Substitutions in a minibinder against a DUF2384 domain-containing protein

The target was a DUF2384 domain-containing protein from Desulfovibrionales, possibly a single domain of it. The site lay across several strands and their neighbouring loops, mixing charged and hydrophobic side chains.

Target sequence: MENVTAELEAFVSGWDSCDAKAAFLLFRQTLETVNGVNLDFKARPGITYSLRGAHPAQQGRDLFALIDVIDDDPEQRWLSVCFYDDLVSDEQELGDWVPGGLMGEDARCFNVDEADEELVAYVVERIREAGAGAAK

Starting minibinder, 72 residues: RSAREQFEEIFLEAAARLLPERAWIAYKLYQSMLETLDRNPGMSPEGQAALVELYRRLVAALDEETAEELRR

The two are predicted to dock like this:
């Protein structure tokens, strides 16, 4: 818990302001609003920084949302926000279906690189939706 | 063989060896490589080869992490 917060804050403080950072912070804030959420953070500098949200009510799943910062180019980081495909309704078809892409189960992933405010708000709602589904 | 085909080959080969979490990371890096090509349609053959080599190195790092975890 405290280690997750410290590592996450260290990453954030070293990331210059940009649209991708603003979206990441909003997605993190959204995850934190999910009642009962457990956060886990894994830094792989030059590869990815992964923030995942999980809920103790889940059975057989270790997360409900995976927010990856893709760091192969630190000057052009982008976000991949993924959910199990059955936890979210992607009515606008803004995400990609990734068969078997999340721990062997089908995933629905959203790519955010230069924040379109409408896309970011749409993904925020998917995080809330996934969290609510995970809490059942 | 195009750079896109090389990325796919590297990914598919790695996905057979990596633990699921890291295979997923390799997939997202693969997407990042494709996006880099899309943003840079005039990239030279030398630039494309350098990008392929970058992807190989990133995947190799994931392979090493997987190998360490399995040794525990």
């Amino acid at each position: 818990m405290e280690n997750v917060t410290a590592e996450l804050e260290a990453f954030v403080s070293g990331w210059d302001s940009c649209d991708a950072k603003a979206a990441f912070l909003l997605f993190r804030q959204t995850l934190e609003t999910v009642n009962g959420v457990n956060l886990d953070f894994k830094a792989r500098p030059g590869i990815t920084y992964s923030l995942r949200g999980a809920h103790p009510a889940q059975q057989g799943r270790d997360l409900f949302a995976l927010i990856d910062v893709i760091d192969d180019d630190p000057e052009q980081r982008w976000l991949s926000v993924c959910f199990y495909d059955d936890l979210v309704s992607d009515e606008q078809e803004l995400g990609d279906w990734v068969p078997g892409g999340l721990m062997g189960e089908d995933a629905r992933c959203f790519n955010v690189d230069e924040a379109d405010e409408e896309l970011v708000a749409y993904v925020v709602e998917r995080i809330r939706e996934a969290g609510a589904g995970a809490a059942k | 063989r195009s750079a896109r085909e090389q990325f796919e080959e590297i990914f598919l080969e790695a996905a057979a060896r990596l633990l699921p979490e890291r295979a997923w990371i390799a997939y997202k890096l693969y997407q990042s490589m494709l996006e880099t090509l899309d943003r840079n349609p005039g990239m030279s053959p030398e630039g494309q080869a350098a990008l392929v080599e970058l992807y190989r190195r990133l995947v190799a790092a994931l392979d090493e992490e997987t190998a360490e975890e399995l040794r525990r």

The binder engaged mainly through helix 2, which ran from target Arg44 and Arg52, past Asp68, to Trp78 and Asp113, with helix 3 adding contacts alongside. All structures were models, and every effect on binding was predicted from them rather than measured. Each trial modified the template, meaning the best design so far.

Trial 1 combined Ser32Leu with Arg39Tyr and ranked far lower than the template. Binder Ser32 had hydrogen-bonded to target Asp72 and Trp78, while Arg39, further along helix 2, had bonded to target Gln76 and formed a salt bridge with Asp113. The variant could not be placed reliably. Leucine cannot replace a hydroxyl's hydrogen bonds and tyrosine lacks arginine's charge, so either substitution could have contributed.

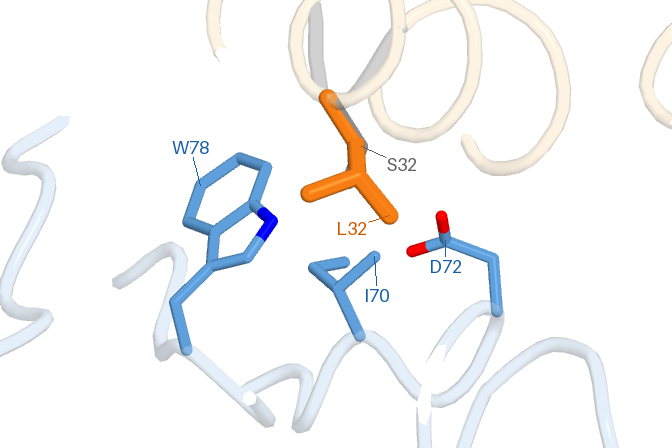
Ser32Leu overlaid on the template's pose near target Ile70, Asp72 and Trp78, with the old side chain gray, the new one orange and target residues blue. Here and below, any dashes link polar atoms that lie close in one sampled model; a bond that most other predictions lack is treated as absent in the text.

In trial 2, Glu35Asp with Glu65Ala ranked lower. On helix 2, Glu35 had sat near the like charge of target Asp113; on helix 3, Glu65 had formed a salt bridge with target Arg44. Neither replacement kept a consistent contact, and the cost could not be assigned to either alone.

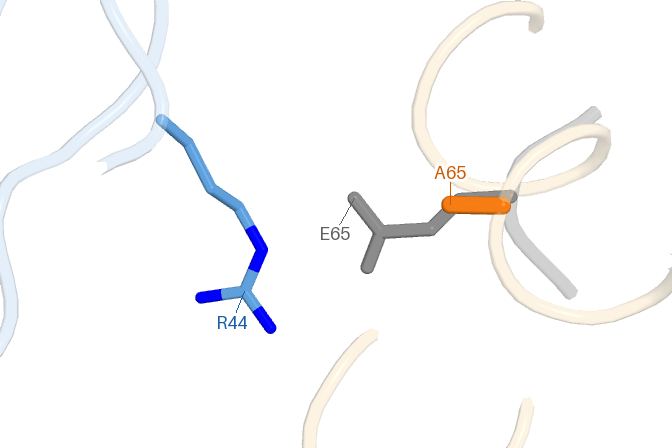
Glu65Ala beside target Arg44.

Glu21Leu, in trial 3, was predicted to be severely damaging. Early in helix 2, Glu21 had formed salt bridges with target Arg44 and Arg52 and rested against Met103. With leucine, no dependable binding arrangement emerged, suggesting that these arginines needed a negative partner.

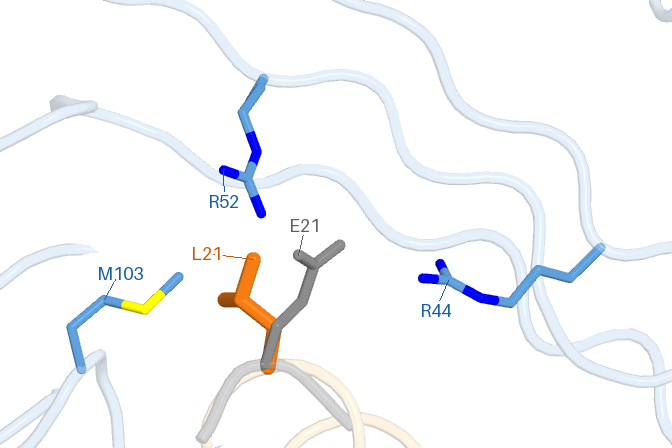
Glu21Leu overlaid on the template's pose, with target Arg44, Arg52 and Met103.

Trial 4 introduced Lys28Trp, which ranked far lower. From the middle of helix 2, Lys28 had lain against target Ile70 and Ser80 and paired its charge with Asp68. The variant's position on the target was uncertain. A rigid, neutral ring probably suited this spot poorly compared with a slender, flexible amine.

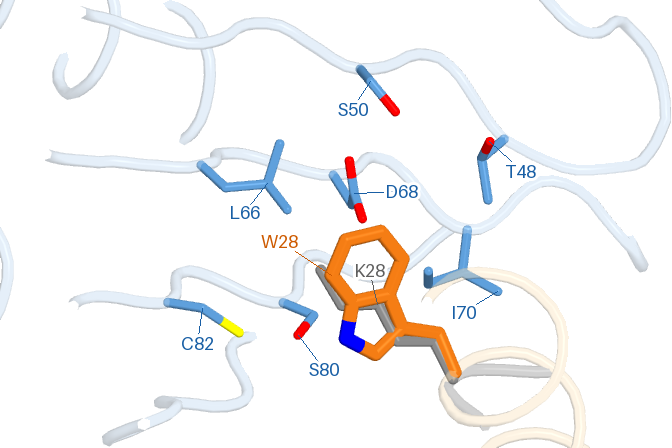
Lys28Trp overlaid on the template's pose near target Asp68, Ile70 and Ser80.

Glu21Trp and Lys28Arg together, in trial 5, were predicted to be highly damaging. The original residues had made salt bridges to target Arg44, Arg52 and Asp68, whereas the variant had no convincing placement. Tryptophan removed the acid and arginine reshaped the positive group, but their effects were not separated here.

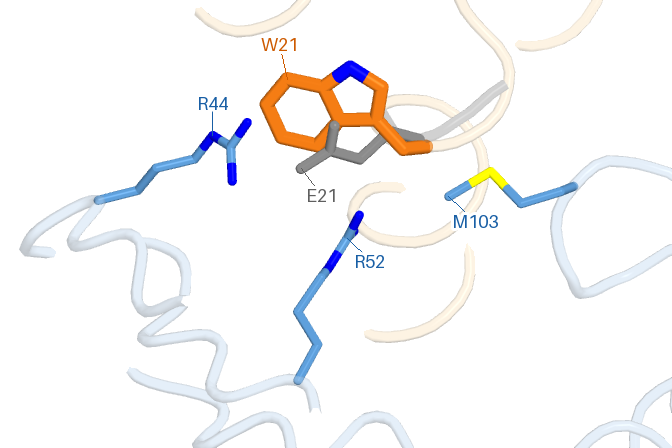
Glu21Trp overlaid on the template's pose among target Arg44, Arg52 and Met103.

Trial 6, Trp24Leu, ranked higher. The helix 2 tryptophan had packed against target Cys82, Val98, Gly101 and Cys109, while leucine only grazed Leu66, Cys82, Val98, Gly101 and Leu102. Lighter contact did not itself explain the gain, although a smaller hydrophobic group may have fitted this largely nonpolar patch more easily. This variant became the template.

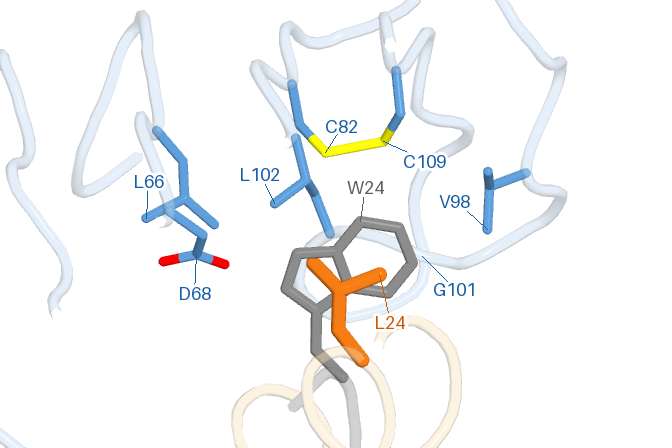
Trp24Leu facing target Leu66, Cys82, Val98, Gly101, Leu102 and Cys109.

With Ile25Val, trial 7 ranked far lower. Binder Ile25 had packed against target Arg44; valine, a carbon shorter, merely brushed Arg44, Ile47, Thr48, Ser50 and Asp68. The binder shifted, bringing its Phe11 and Leu12 onto target Pro99 and its Glu21 into a hydrogen bond with target Ser50. Meanwhile, Glu21 lost its salt bridge to target Arg52, and binder Ser32 parted from target Trp78. Isoleucine's extra bulk apparently helped hold helix 2 in position.

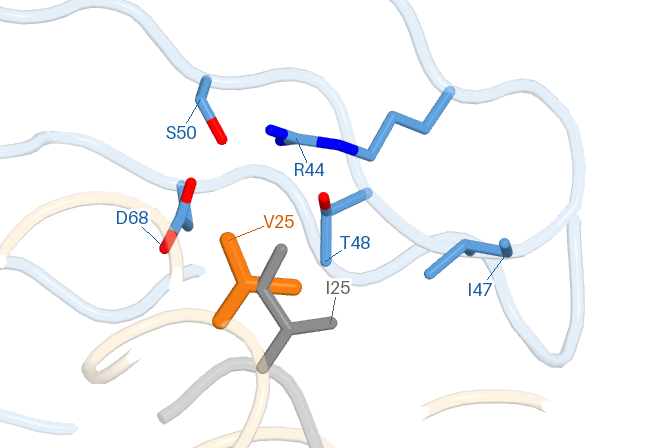
Ile25Val with target Arg44, Ile47, Thr48, Ser50 and Asp68.

Trial 8 made Lys28Arg alone, and it was predicted to be strongly damaging. Arginine kept lysine's hydrogen bond to target Ser80 and reached Trp78 and Asn111, but gave up the Asp68 salt bridge and the packing against Ile70. Binder Glu35 also left the vicinity of target Asp113. Positive charge alone seemed insufficient at position 28, where lysine's shape probably placed it better.

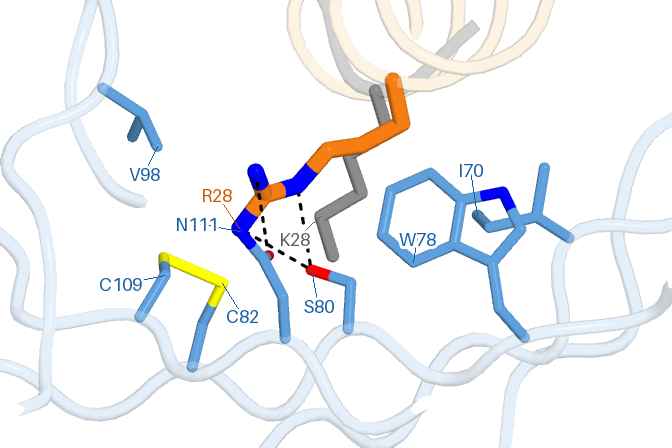
Lys28Arg among target Ile70, Trp78, Ser80 and Asn111.

Glu65Asp was predicted to be tolerated in trial 9, ranking about level with the template. The shorter helix 3 acid lost the salt bridge to target Arg44 and retained only a glancing contact, which suggested that this bridge mattered little. The substitution was not carried forward.

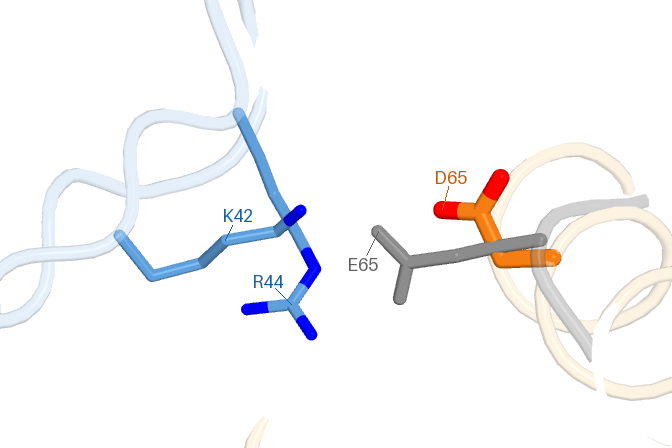
Glu65Asp near target Lys42 and Arg44.

Trial 10 paired Gln31Asn with Ser32Tyr and ranked far lower. In the template, Gln31 had hydrogen-bonded to target Asp96, and Ser32 to target Asp72 and Trp78. The variant yielded no trustworthy complex. Crowding at position 32 would fit both this result and trial 1, though each included another substitution.

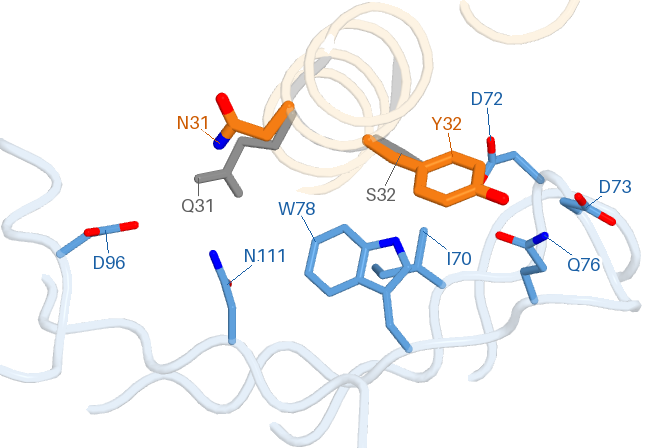
Ser32Tyr and Gln31Asn overlaid on the template's pose near target Asp72, Trp78 and Asp96.

In trial 11, Glu21Gln plus Tyr27Leu was predicted to be severely damaging. Binder Glu21 had paired with target Arg44 and Arg52, and binder Tyr27 had leaned on target Val98; the new residues could not be located with confidence. Glutamine keeps glutamate's size without its charge, consistent with a need for the acid, but losing the aromatic ring may also have counted.

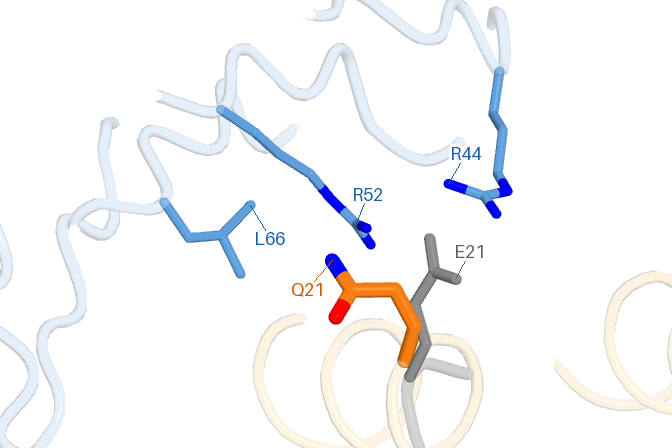
Glu21Gln overlaid on the template's pose, with target Arg44, Arg52 and Leu66.

Arg39Asn left the ranking essentially unchanged in trial 12. The salt bridge to target Asp113 disappeared, asparagine found no lasting partner, and binder Glu65 stopped packing against target Arg44. The bridge from position 39 therefore looked dispensable. The template kept Arg39.

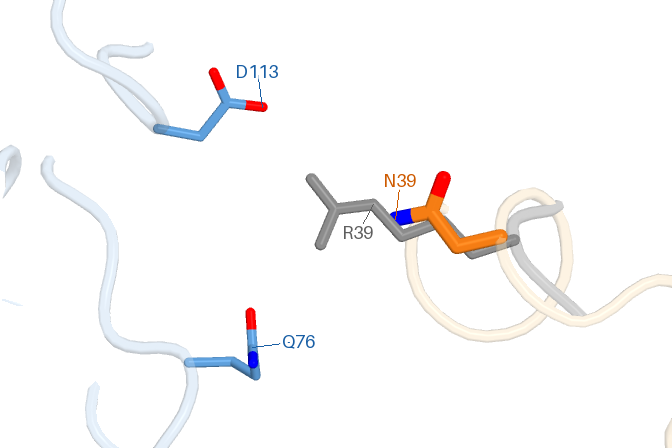
Arg39Asn beside target Gln76 and Asp113.

Trial 13, Glu35Arg, was predicted to be advantageous. Glutamate had put a negative charge near target Asp113. Arginine instead formed a salt bridge with that residue, lay against target Trp78 and hydrogen-bonded to the backbone of Gln76, while binder Arg39 gained a bridge to target Glu114. Turning repulsion into attraction was the likely benefit, and the substitution joined Trp24Leu in the template.

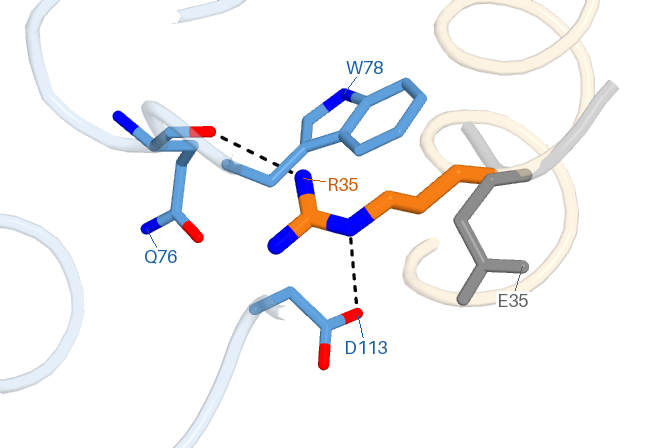
Glu35Arg with target Gln76, Trp78 and Asp113.

Arg22Lys and Leu58Ile, made together in trial 14, ranked higher. On helix 2, position 22 remained a positive charge near target Arg44. On helix 3, position 58 moved from target Asp72 to Ile47, a more natural partner for a hydrocarbon side chain. Binder Leu29 gained packing against target Ile70 and Asp72, although the bonds to the target's Gln76 backbone and Glu114 were lost. Better hydrophobic fit may have explained the gain, but neither substitution was tested alone. Both entered the template.

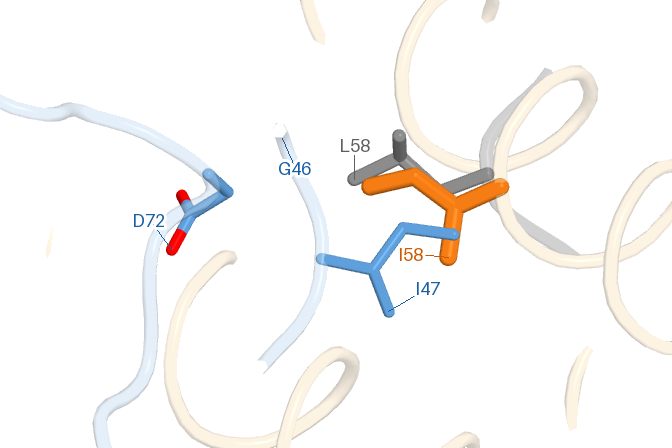
Leu58Ile near target Gly46, Ile47 and Asp72.

In trial 15, Leu29Phe ranked far lower. Like leucine, the new helix 2 residue touched target Ile47, Ile70 and Asp72, but binder Met33 lost its contact with that aspartate. These modest changes did not account for so large a fall; the ring may have been too bulky for the space.

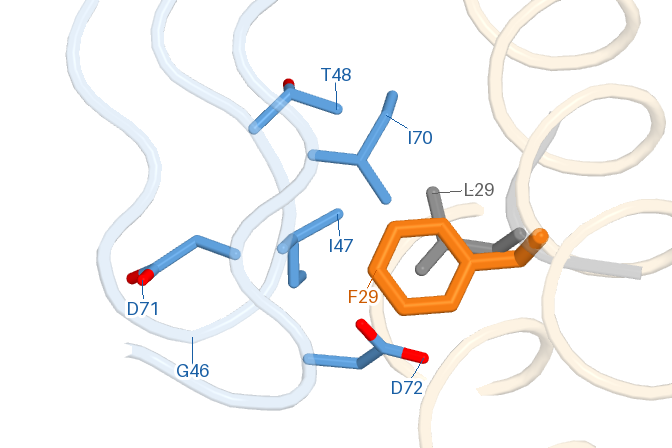
Leu29Phe against target Ile47, Ile70 and Asp72.

Trial 16 combined Lys28Ser with Met33Lys and was predicted to be damaging. Serine retained contact with target Ile70 and a hydrogen bond to Ser80 but lost the Asp68 salt bridge. Binder Lys33 formed a bridge to target Asp72, where methionine had only packed. Elsewhere, binder Leu24 and Tyr27 lost packing against target Val98 and Pro99, respectively. The new charge pair apparently did not offset the losses, though the substitutions were not separated, and the template stood.

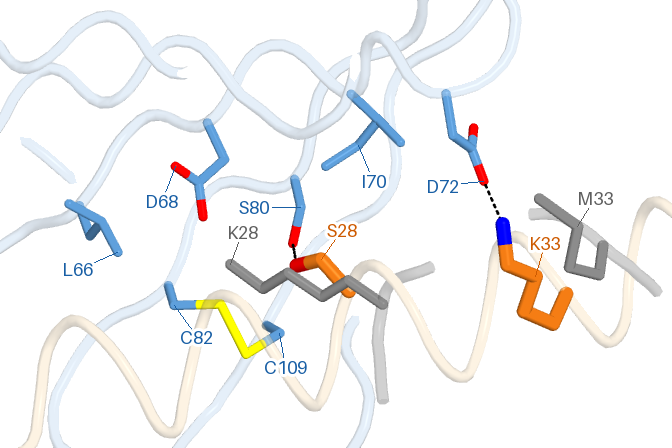
Lys28Ser and Met33Lys with target Asp68, Ile70, Asp72 and Ser80.

The best design was that of trial 14, carrying Arg22Lys, Trp24Leu, Glu35Arg and Leu58Ile. It ranked far higher than the start, and its interface was predicted with confidence.

Final sequence: RSAREQFEEIFLEAAARLLPEKALIAYKLYQSMLRTLDRNPGMSPEGQAALVELYRRIVAALDEETAEELRR

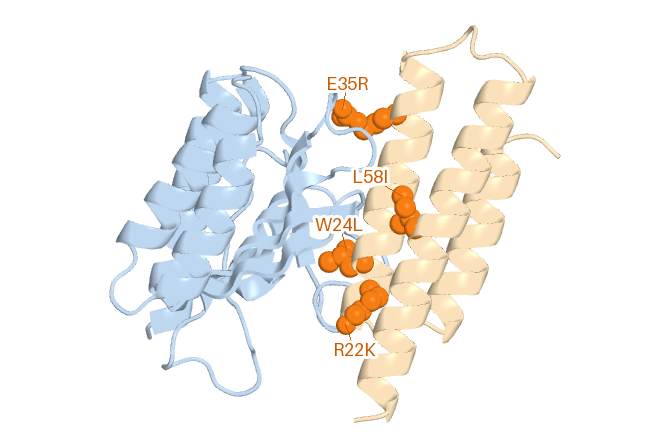
The final complex, with the target pale blue, the binder pale orange and side chains that differ from the start as orange spheres.

Overall, the predictions favored a binder whose helix 2 matched the target's charges: glutamate at 21 for Arg44 and Arg52, lysine at 28 for Asp68, and arginine at 35 for Asp113. Between these, they favored aliphatic side chains of particular sizes, with leucine over tryptophan at 24, isoleucine over valine at 25 and leucine over phenylalanine at 29. Support for a small, hydrogen-bonding serine at 32, and for Lys22 with Ile58, came only from paired substitutions. Binder positions 39 and 65 were more forgiving, each tolerating a shorter polar residue. The changes to avoid were removing the acid at 21, replacing Lys28 even with arginine, trimming Ile25, and adding bulk at 29 or, probably, 32.